Client: My target is a DUF4913 domain-containing protein from Microbacteriaceae, possibly just one domain of it: MADVDAEGYDPEDVPAEPASGELTDAELTAEPVDIRAVFLDWVTAHFAGVEYVHTEKRAPWCPEWWQHPEVVSRLWALWQAREQAEADAGENLSALSDWWLSHWDRHAAILFDSSRGPFRNCDRTLGHLHRVDGVQEPAVPIDLPPDEWQPHP

My starting design is a 76-residue minibinder: MSPDEAYRSQQGGEAPAEVLREYPDAFRLLVKYADNPGSVTPEERAEIERKLAEMTAQQRFYLRIGVKVYRRRRAQ

Here is the predicted structure of the unmutated complex.
Amino acid sequence: MADVDAEGYDPEDVPAEPASGELTDAELTAEPVDIRAVFLDWVTAHFAGVEYVHTEKRAPWCPEWWQHPEVVSRLWALWQAREQAEADAGENLSALSDWWLSHWDRHAAILFDSSRGPFRNCDRTLGHLHRVDGVQEPAVPIDLPPDEWQPHP
Amino acid sequence: MSPDEAYRSQQGGEAPAEVLREYPDAFRLLVKYADNPGSVTPEERAEIERKLAEMTAQQRFYLRIGVKVYRRRRAQ
Repeated sequence: MADVDAEGYDPEDVPAEPASGELTDAELTAEPVDIRAVFLDWVTAHFAGVEYVHTEKRAPWCPEWWQHPEVVSRLWALWQAREQAEADAGENLSALSDWWLSHWDRHAAILFDSSRGPFRNCDRTLGHLHRVDGVQEPAVPIDLPPDEWQPHP
Repeated sequence: MSPDEAYRSQQGGEAPAEVLREYPDAFRLLVKYADNPGSVTPEERAEIERKLAEMTAQQRFYLRIGVKVYRRRRAQ
């Protein structure tokens, strides 16, 4: 005749859940951050969401925009300012609005200026420097100061 | 100039991976905060603020980028 008593589990045998919500050192360093790729992902996502009003034909934008050092510098600065605005947004609800008005709009006014902007000789479809048959304009010629000149007295 | 050249000329050469290795506890807490701000205790918030104050603006930028990348990879 067998006894039919319920067995209790020992709760001391339940392991801790160290993996739940915790990061290992290996997970933190398994794949390095590719800063270039993150920047390019941001550029792509940003321009996917920007609505541009077609004016005469198309806003000037170079399909090889990275060949314009000014454009790269402006977009990088915009990206860093955007990341800062996103970090601030939890405590400052106007941070993203300030980014659009104070940073994006001002850079966009230059970047999309078909007369004076960096893309003035490019075509969105036909390519980099299409309007000048691929001929790069020379850099602004400048002389350098004498050796004794200092940028700060 | 490529994006890499612009990055290096403006940044002084510090790599994002170095910041993540230097501040692993801050990284973990920032991930916790991004996942659920309400899960972060007052003590943990104070620790985040203390660690961020030790950093340069560029280090904080890299740390935040690291948090974004980690969370995106995890969510795939």

What is the site like?

Consultant: On the target, helices supply the hydrophobic I35, V72, W76 and W79, along with R36, Q80, E83 and E86. Nearby lie L23 and a loop from A30 to V33. All structures and binding effects discussed here are computed, not measured.

Client: I'll compare each mutant with the baseline, the best design so far. First is M1K/Q10V/P16M/K68N. Binder M1 and Q10 only graze the target, P16 rests on target V33 and I35, and K68 forms salt bridges with target E83 and E86. Does the mutant retain less predicted affinity?

Consultant: Yes, far less, and it has no reliable placement. Neutral asparagine cannot replace lysine's salt bridges, a plausible cost, though the other substitutions may contribute.

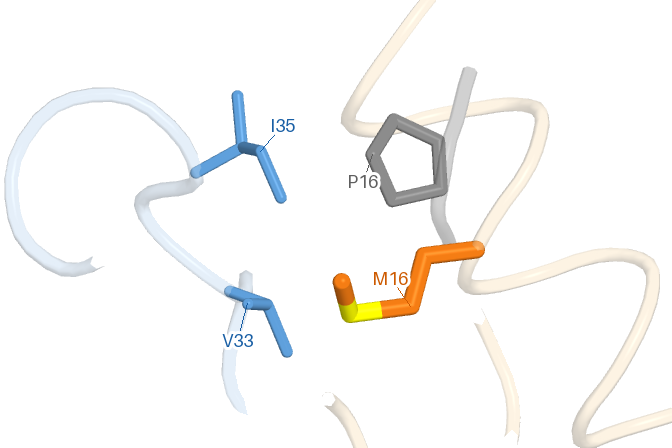
P16M near target V33 and I35, with the old side chain gray, the new one orange and target residues blue. The close-ups each come from a single predicted structure, whose polar contacts are dashed; the text follows the consensus of the predictions, so the two can differ.

Client: Next is D4V/Q10S/R28Y/F61Y. Binder D4 touches target R36, Q10 skims target S73, R28 bonds to target D25 and the L23 backbone, and F61 lies against target W79, Q80 and E83. Is predicted binding increased, decreased or unchanged?

Consultant: Greatly decreased, with the binding geometry uncertain. Losing charges that complement the target could matter, as could crowding from tyrosine's hydroxyl at 61.

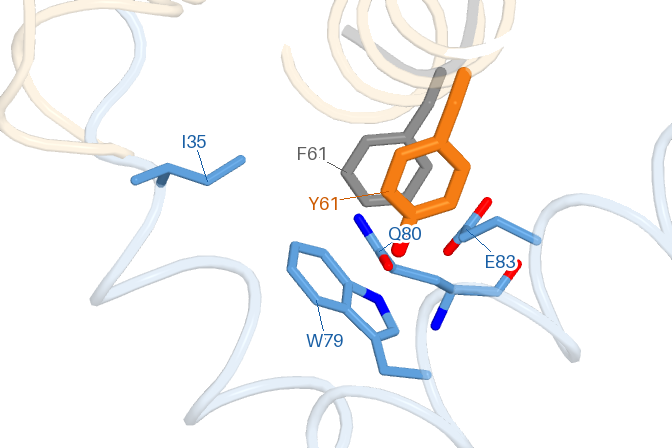
F61Y laid onto the earlier pose, beside target I35, W79, Q80 and E83.

Client: P3V/P16I/F61A changes binder P3, which brushes target R36, along with P16 and F61 again. Does it help or hurt?

Consultant: It hurts predicted binding badly, and no trustworthy arrangement emerges. Alanine probably leaves a gap where the ring meets target W79, while replacing prolines may alter the backbone.

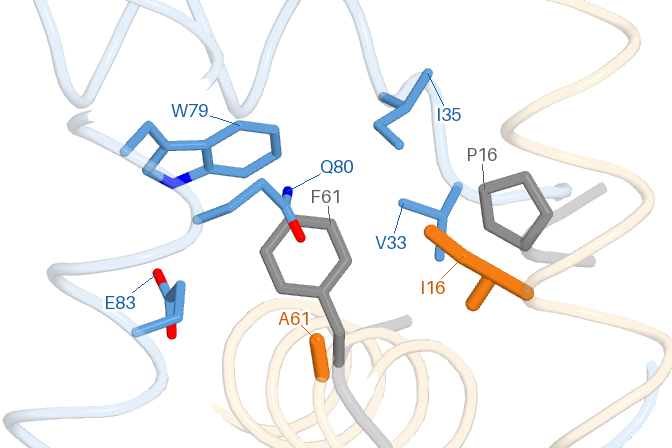
P16I and F61A with target V33, I35, W79, Q80 and E83.

Client: Binder R64 touches target A87, I65 sits among target V38, W79 and E83, and R73 bonds to target E31 and P32. True or false: D4W/R64L/I65W/R73Y strengthens binding.

Consultant: False; predicted binding is much weaker, with no dependable docking. Tryptophan may be too large at 65, and two arginines disappear from a face that meets acidic target residues.

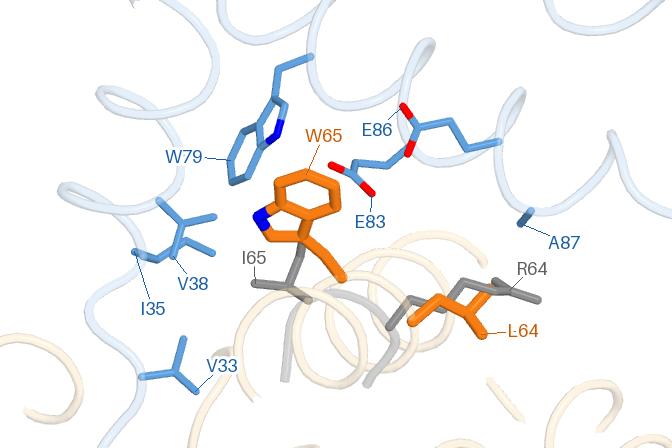
I65W and R64L laid onto the earlier pose, near target V38, W79, E83 and A87.

Client: Could you check whether M1Q/Y7I/R8D/Q11M gives the target a stronger partner? Binder Y7 contacts target I35 and W76, M1 and Q11 are peripheral, and R8 has no steady partner.

Consultant: No, an equivalent one is predicted, so the baseline stays. In a shifted pose, binder I7 meets target R36, F39, L40 and W76, M11 covers target I35 and W76, and Q1 makes a backbone hydrogen bond with target W66. The new contacts may simply compensate for the lost ring.

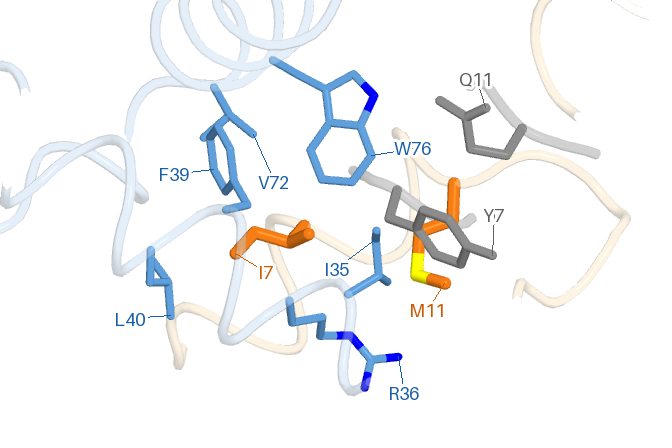
Y7I and Q11M near target I35, R36, F39, L40 and W76, with the old binder laid onto the new pose.

Client: In D4A/L20H/F27L/F61K, binder D4 and F61 change again, as do L20, which grazes target V33, and F27, which rests on target L23 and L28. Does this retain less predicted affinity?

Consultant: Yes, much less. The binder moves, and its K61 takes over the hydrogen bond to target Q80 from Q58 but no longer covers target W79. Binder A4 loses contact, L27 keeps only target L23, and H20 gains target V33. The added polar contact seems poor payment for the lost aromatic packing.

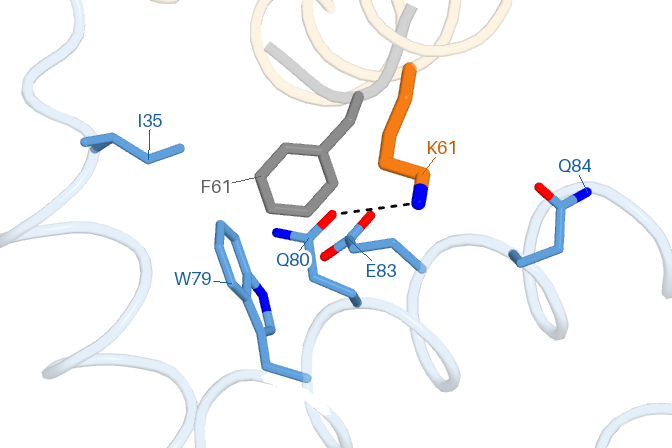
F61K with target I35, W79, Q80, E83 and Q84.

Client: Classify the predicted effect of A6F/R8E/Y62L/Y70F. Binder A6 hardly reaches target V72, R8 has no regular contact, Y62 touches target I35, and Y70 touches target L23.

Consultant: Binding is increased, and this becomes the baseline. With a shift in pose, binder F6 spreads over target V72, S73 and W76, and binder Q10 also settles on W76. Binder F70 keeps its contact, L62 loosens and E8 stays free. Covering hydrophobic surface with F6 is the likeliest explanation, though it isn't isolated.

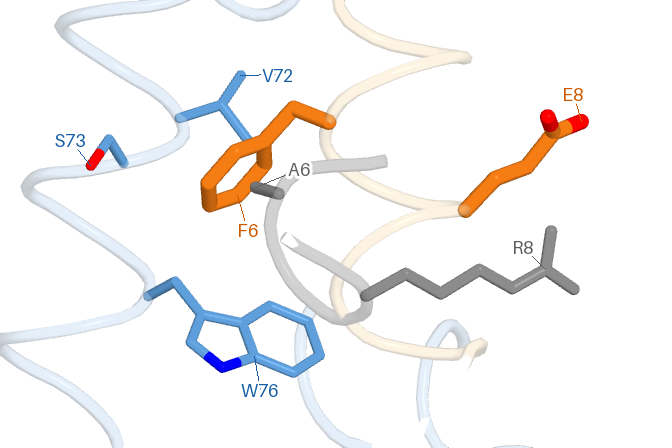
A6F and R8E with target V72, S73 and W76.

Client: Does F6L/I65H/R73I help or hurt? It replaces that new ring, the isoleucine against target V38 and W79, and the arginine holding target E31 and P32.

Consultant: It hurts heavily in the prediction, leaving the placement unresolved. Polar histidine may suit that hydrophobic spot poorly, and isoleucine cannot reproduce arginine's hydrogen bonds.

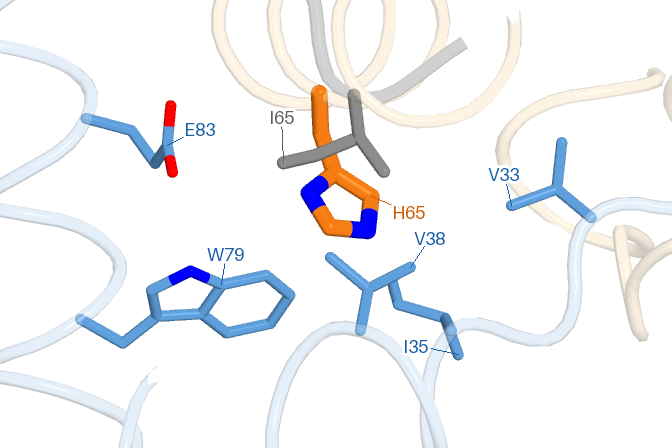
I65H laid onto the earlier pose, among target V33, I35, V38, W79 and E83.

Client: True or false: F6L/R64A/F70V strengthens binding. Besides binder F6, it shrinks R64, against target A87, and F70, against target L23.

Consultant: False; modelled binding gets weaker. Binder L6 touches target P69 and V72 but misses S73 and W76, suggesting that the ring's reach matters. Binder A64 scarcely makes contact, while V70 keeps target L23. New bonds from binder R74 to target E22 and E27 don't make up the difference.

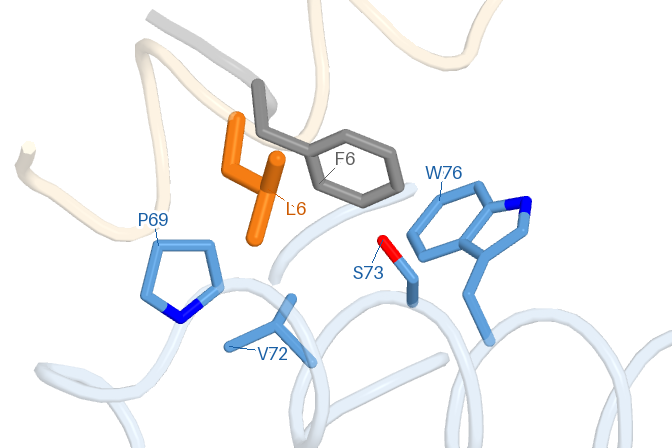
F6L with target P69, V72, S73 and W76.

Client: Is P3R/Q11M/I65V/F70N a stronger partner? Binder P3 now rests on target W66, Q11 skims target I35, and I65 and F70 sit as before.

Consultant: No, a weaker one is expected. The pose shifts, and binder R3 lands near target R36, where like charges should repel. Binder V65 loses target E83 and N70 loses target L23. Together these probably outweigh M11's contact with target I35 and W76.

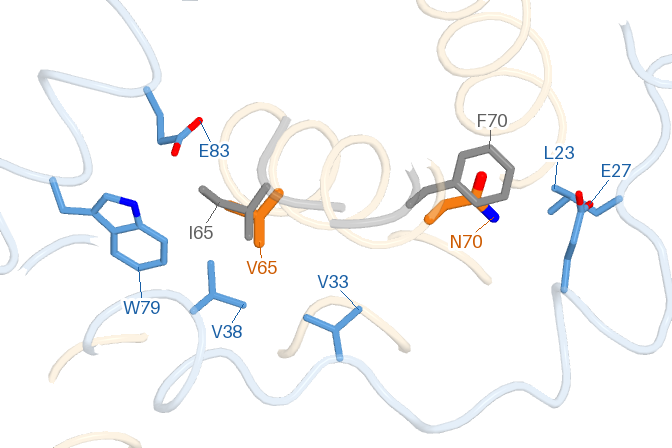
I65V and F70N with target L23, V38, W79 and E83.

Client: P3L/A15S/G66Q also replaces that proline. Binder A15 has no stable contact, and G66 only brushes target V33. Does it retain less predicted affinity?

Consultant: No, it holds more and becomes the baseline. In an adjusted pose, binder L3 spans target W66 and V72, Q66 leans on target V33, and L20 reaches target L28. Binder S15 stays free. The longer side chains at 3 and 66 plausibly fill empty space.

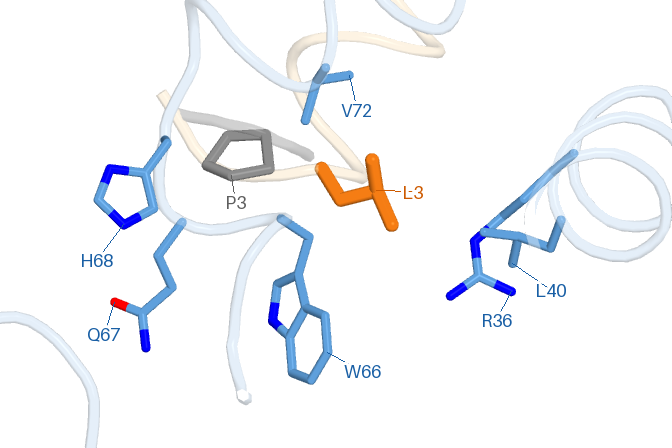
P3L with target R36, L40, W66 and V72.

Client: Classify Y7I/L20A/K51L/A53G. Binder Y7 now contacts target R36, F39 and W76, L20 touches target L28, and K51 and A53 have no steady partners.

Consultant: Predicted binding is increased, making this the baseline. The binder shifts again: I7 keeps target R36 and W76, Q11 settles on target I35, and Q66 trades target V33 for a hydrogen bond to the target's E31 backbone. Binder A20 makes little contact, F27 leaves target L23, and R73 loses its E31 backbone bond. These mixed changes don't explain the gain, and Y7I also appears in an earlier neutral mutant.

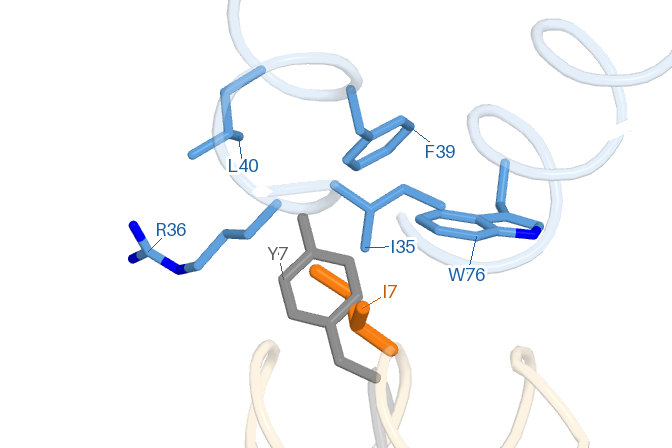
Y7I with target I35, R36, F39, L40 and W76.

Client: Does Q10T/Y33F/R64H/F70M help or hurt? Binder Q10 rests on target W76 and R64 on target A87, while Y33 skims target G90 and E91, and F70 now only grazes target T29.

Consultant: It hurts predicted binding. Binder H64 hydrogen bonds to target E83 and M70 reaches target L23 and E27, but the shorter T10 nearly loses target W76. Uncovering that tryptophan may be the cost, though the contacts don't settle it.

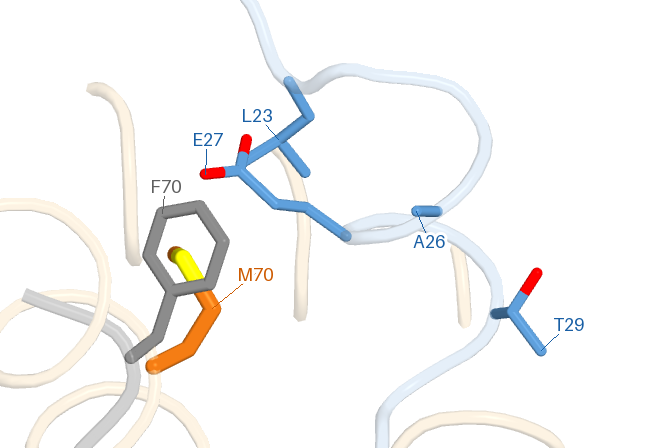
F70M with target L23, A26, E27 and T29.

Client: Binder Q11 touches target I35, F27 now touches target A30, and D25 has no lasting contact. True or false: Q11R/D25E/F27Y strengthens binding.

Consultant: False; computed binding is essentially unchanged, and the baseline stays. Binder R11 keeps target I35, presumably through its carbon chain, Y27 adds target L28, and E25 remains free. These positions seem to tolerate such replacements.

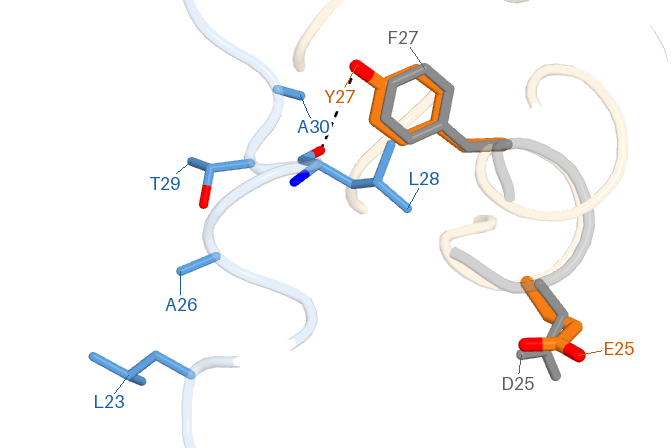
F27Y and D25E with target L23, A26, L28, T29 and A30.

Client: Would L3I/F27W/R45Y/F61I make a stronger partner? Binder R45 forms a salt bridge with target E91, and L3, F27 and F61 sit as described.

Consultant: No, a weaker one is predicted. Binder I3 adds target W65 and W27 hydrogen bonds to the target's L28 backbone. However, Y45 loses the salt bridge and I61 loses target W79 and Q80. Those losses probably dominate.

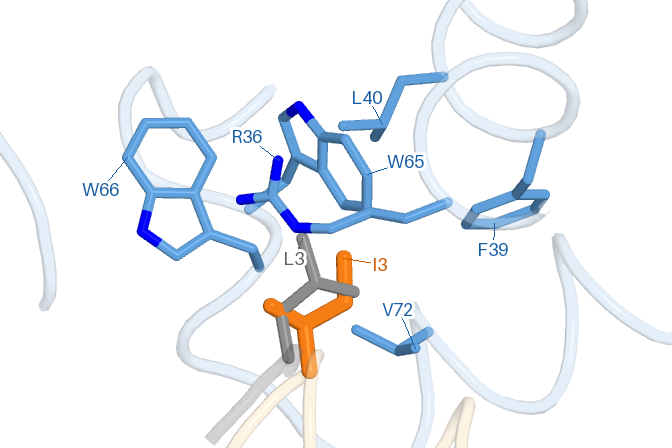
L3I with target R36, F39, L40, W65, W66 and V72.

Client: Does A20P/Y33L/R73Q retain less predicted affinity? Binder A20 and Y33 make only glancing contact, and R73 hydrogen bonds to the target's P32 backbone.

Consultant: Yes, it retains less. None of the new residues holds steady contact, and binder Q66 loses its bond to target E31. Glutamine may be too short to grip that loop from 73, and proline could disturb the binder's second helix.

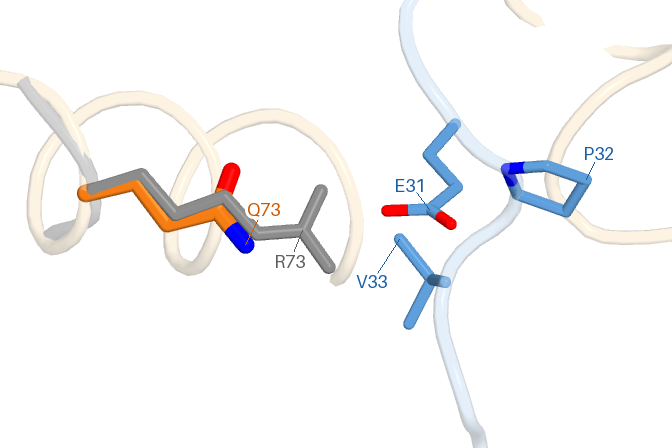
R73Q beside target E31, P32 and V33.

Client: Classify Q10E/D25E/F27Y/A34G. Binder Q10 is on target W76 and F27 on target A30, while D25 and A34 lack steady contacts.

Consultant: Predicted binding is about unchanged, so the baseline holds. Binder E10 stays on target W76, Y27 again adds target L28, and E25 and G34 stay free. Since glutamate matches glutamine's length, reach may matter more than charge at 10.

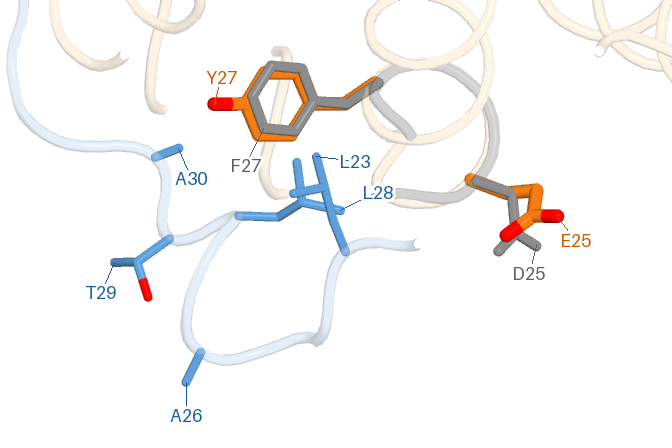
F27Y and D25E near target L23, L28 and A30.

Client: Does F27L/F61K/F70D help or hurt? These binder rings lie against target A30, against target W79, Q80 and E83, and loosely by target T29, respectively.

Consultant: It hurts predicted binding severely. Binder K61 again bonds to target Q80 in place of Q58 and leaves target W79, while binder I65 loses target E83. Binder L27 and D70 make only faint contact. This resembles the earlier F61K mutant, although both also carry F27L.

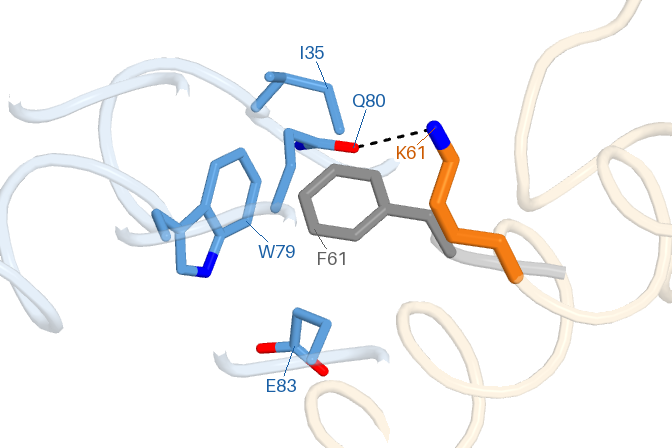
F61K beside target I35, W79, Q80 and E83.

Client: Which design is best overall?

Consultant: The one combining A6F/R8E/Y62L/Y70F, P3L/A15S/G66Q and Y7I/L20A/K51L/A53G. It is predicted to bind far better than the start, with a confidently modelled interface.

Its sequence is: MSLDEFIESQQGGESPAEVAREYPDAFRLLVKYADNPGSVTPEERAEIERLLGEMTAQQRFLLRIQVKVFRRRRAQ

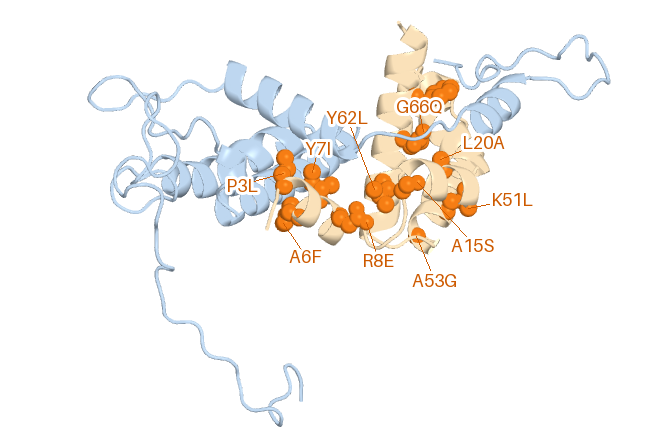
The whole final complex, with the target pale blue, the binder pale orange and side chains that differ from the start as orange spheres.

Client: So what does this target want from a binder?

Consultant: Every mutant combines substitutions, so individual roles are inferred. The predictions favor hydrophobic coverage by two helices. On the binder's first helix, L3, F6 and I7 cover target W66, V72 and W76, aided by a side chain of glutamine's length at 10. On its last, F61 and I65 rest against target W79. Every mutant altering either of those two is predicted to bind worse.

Around that core, the predictions favor complementary charges: binder D4 with target R36, binder R45 with target E91, and binder K68 with target E83 and E86. Binder Q58 hydrogen bonds to target Q80, while binder Q66 and R73 hold the backbone of target E31 and P32. Binder positions 11, 25 and 27 allow some variation, with 27 apparently best kept aromatic.

The predictions argue against shrinking binder F6, replacing F61, changing the size or polarity of I65, removing R73, or placing a positive charge beside target R36.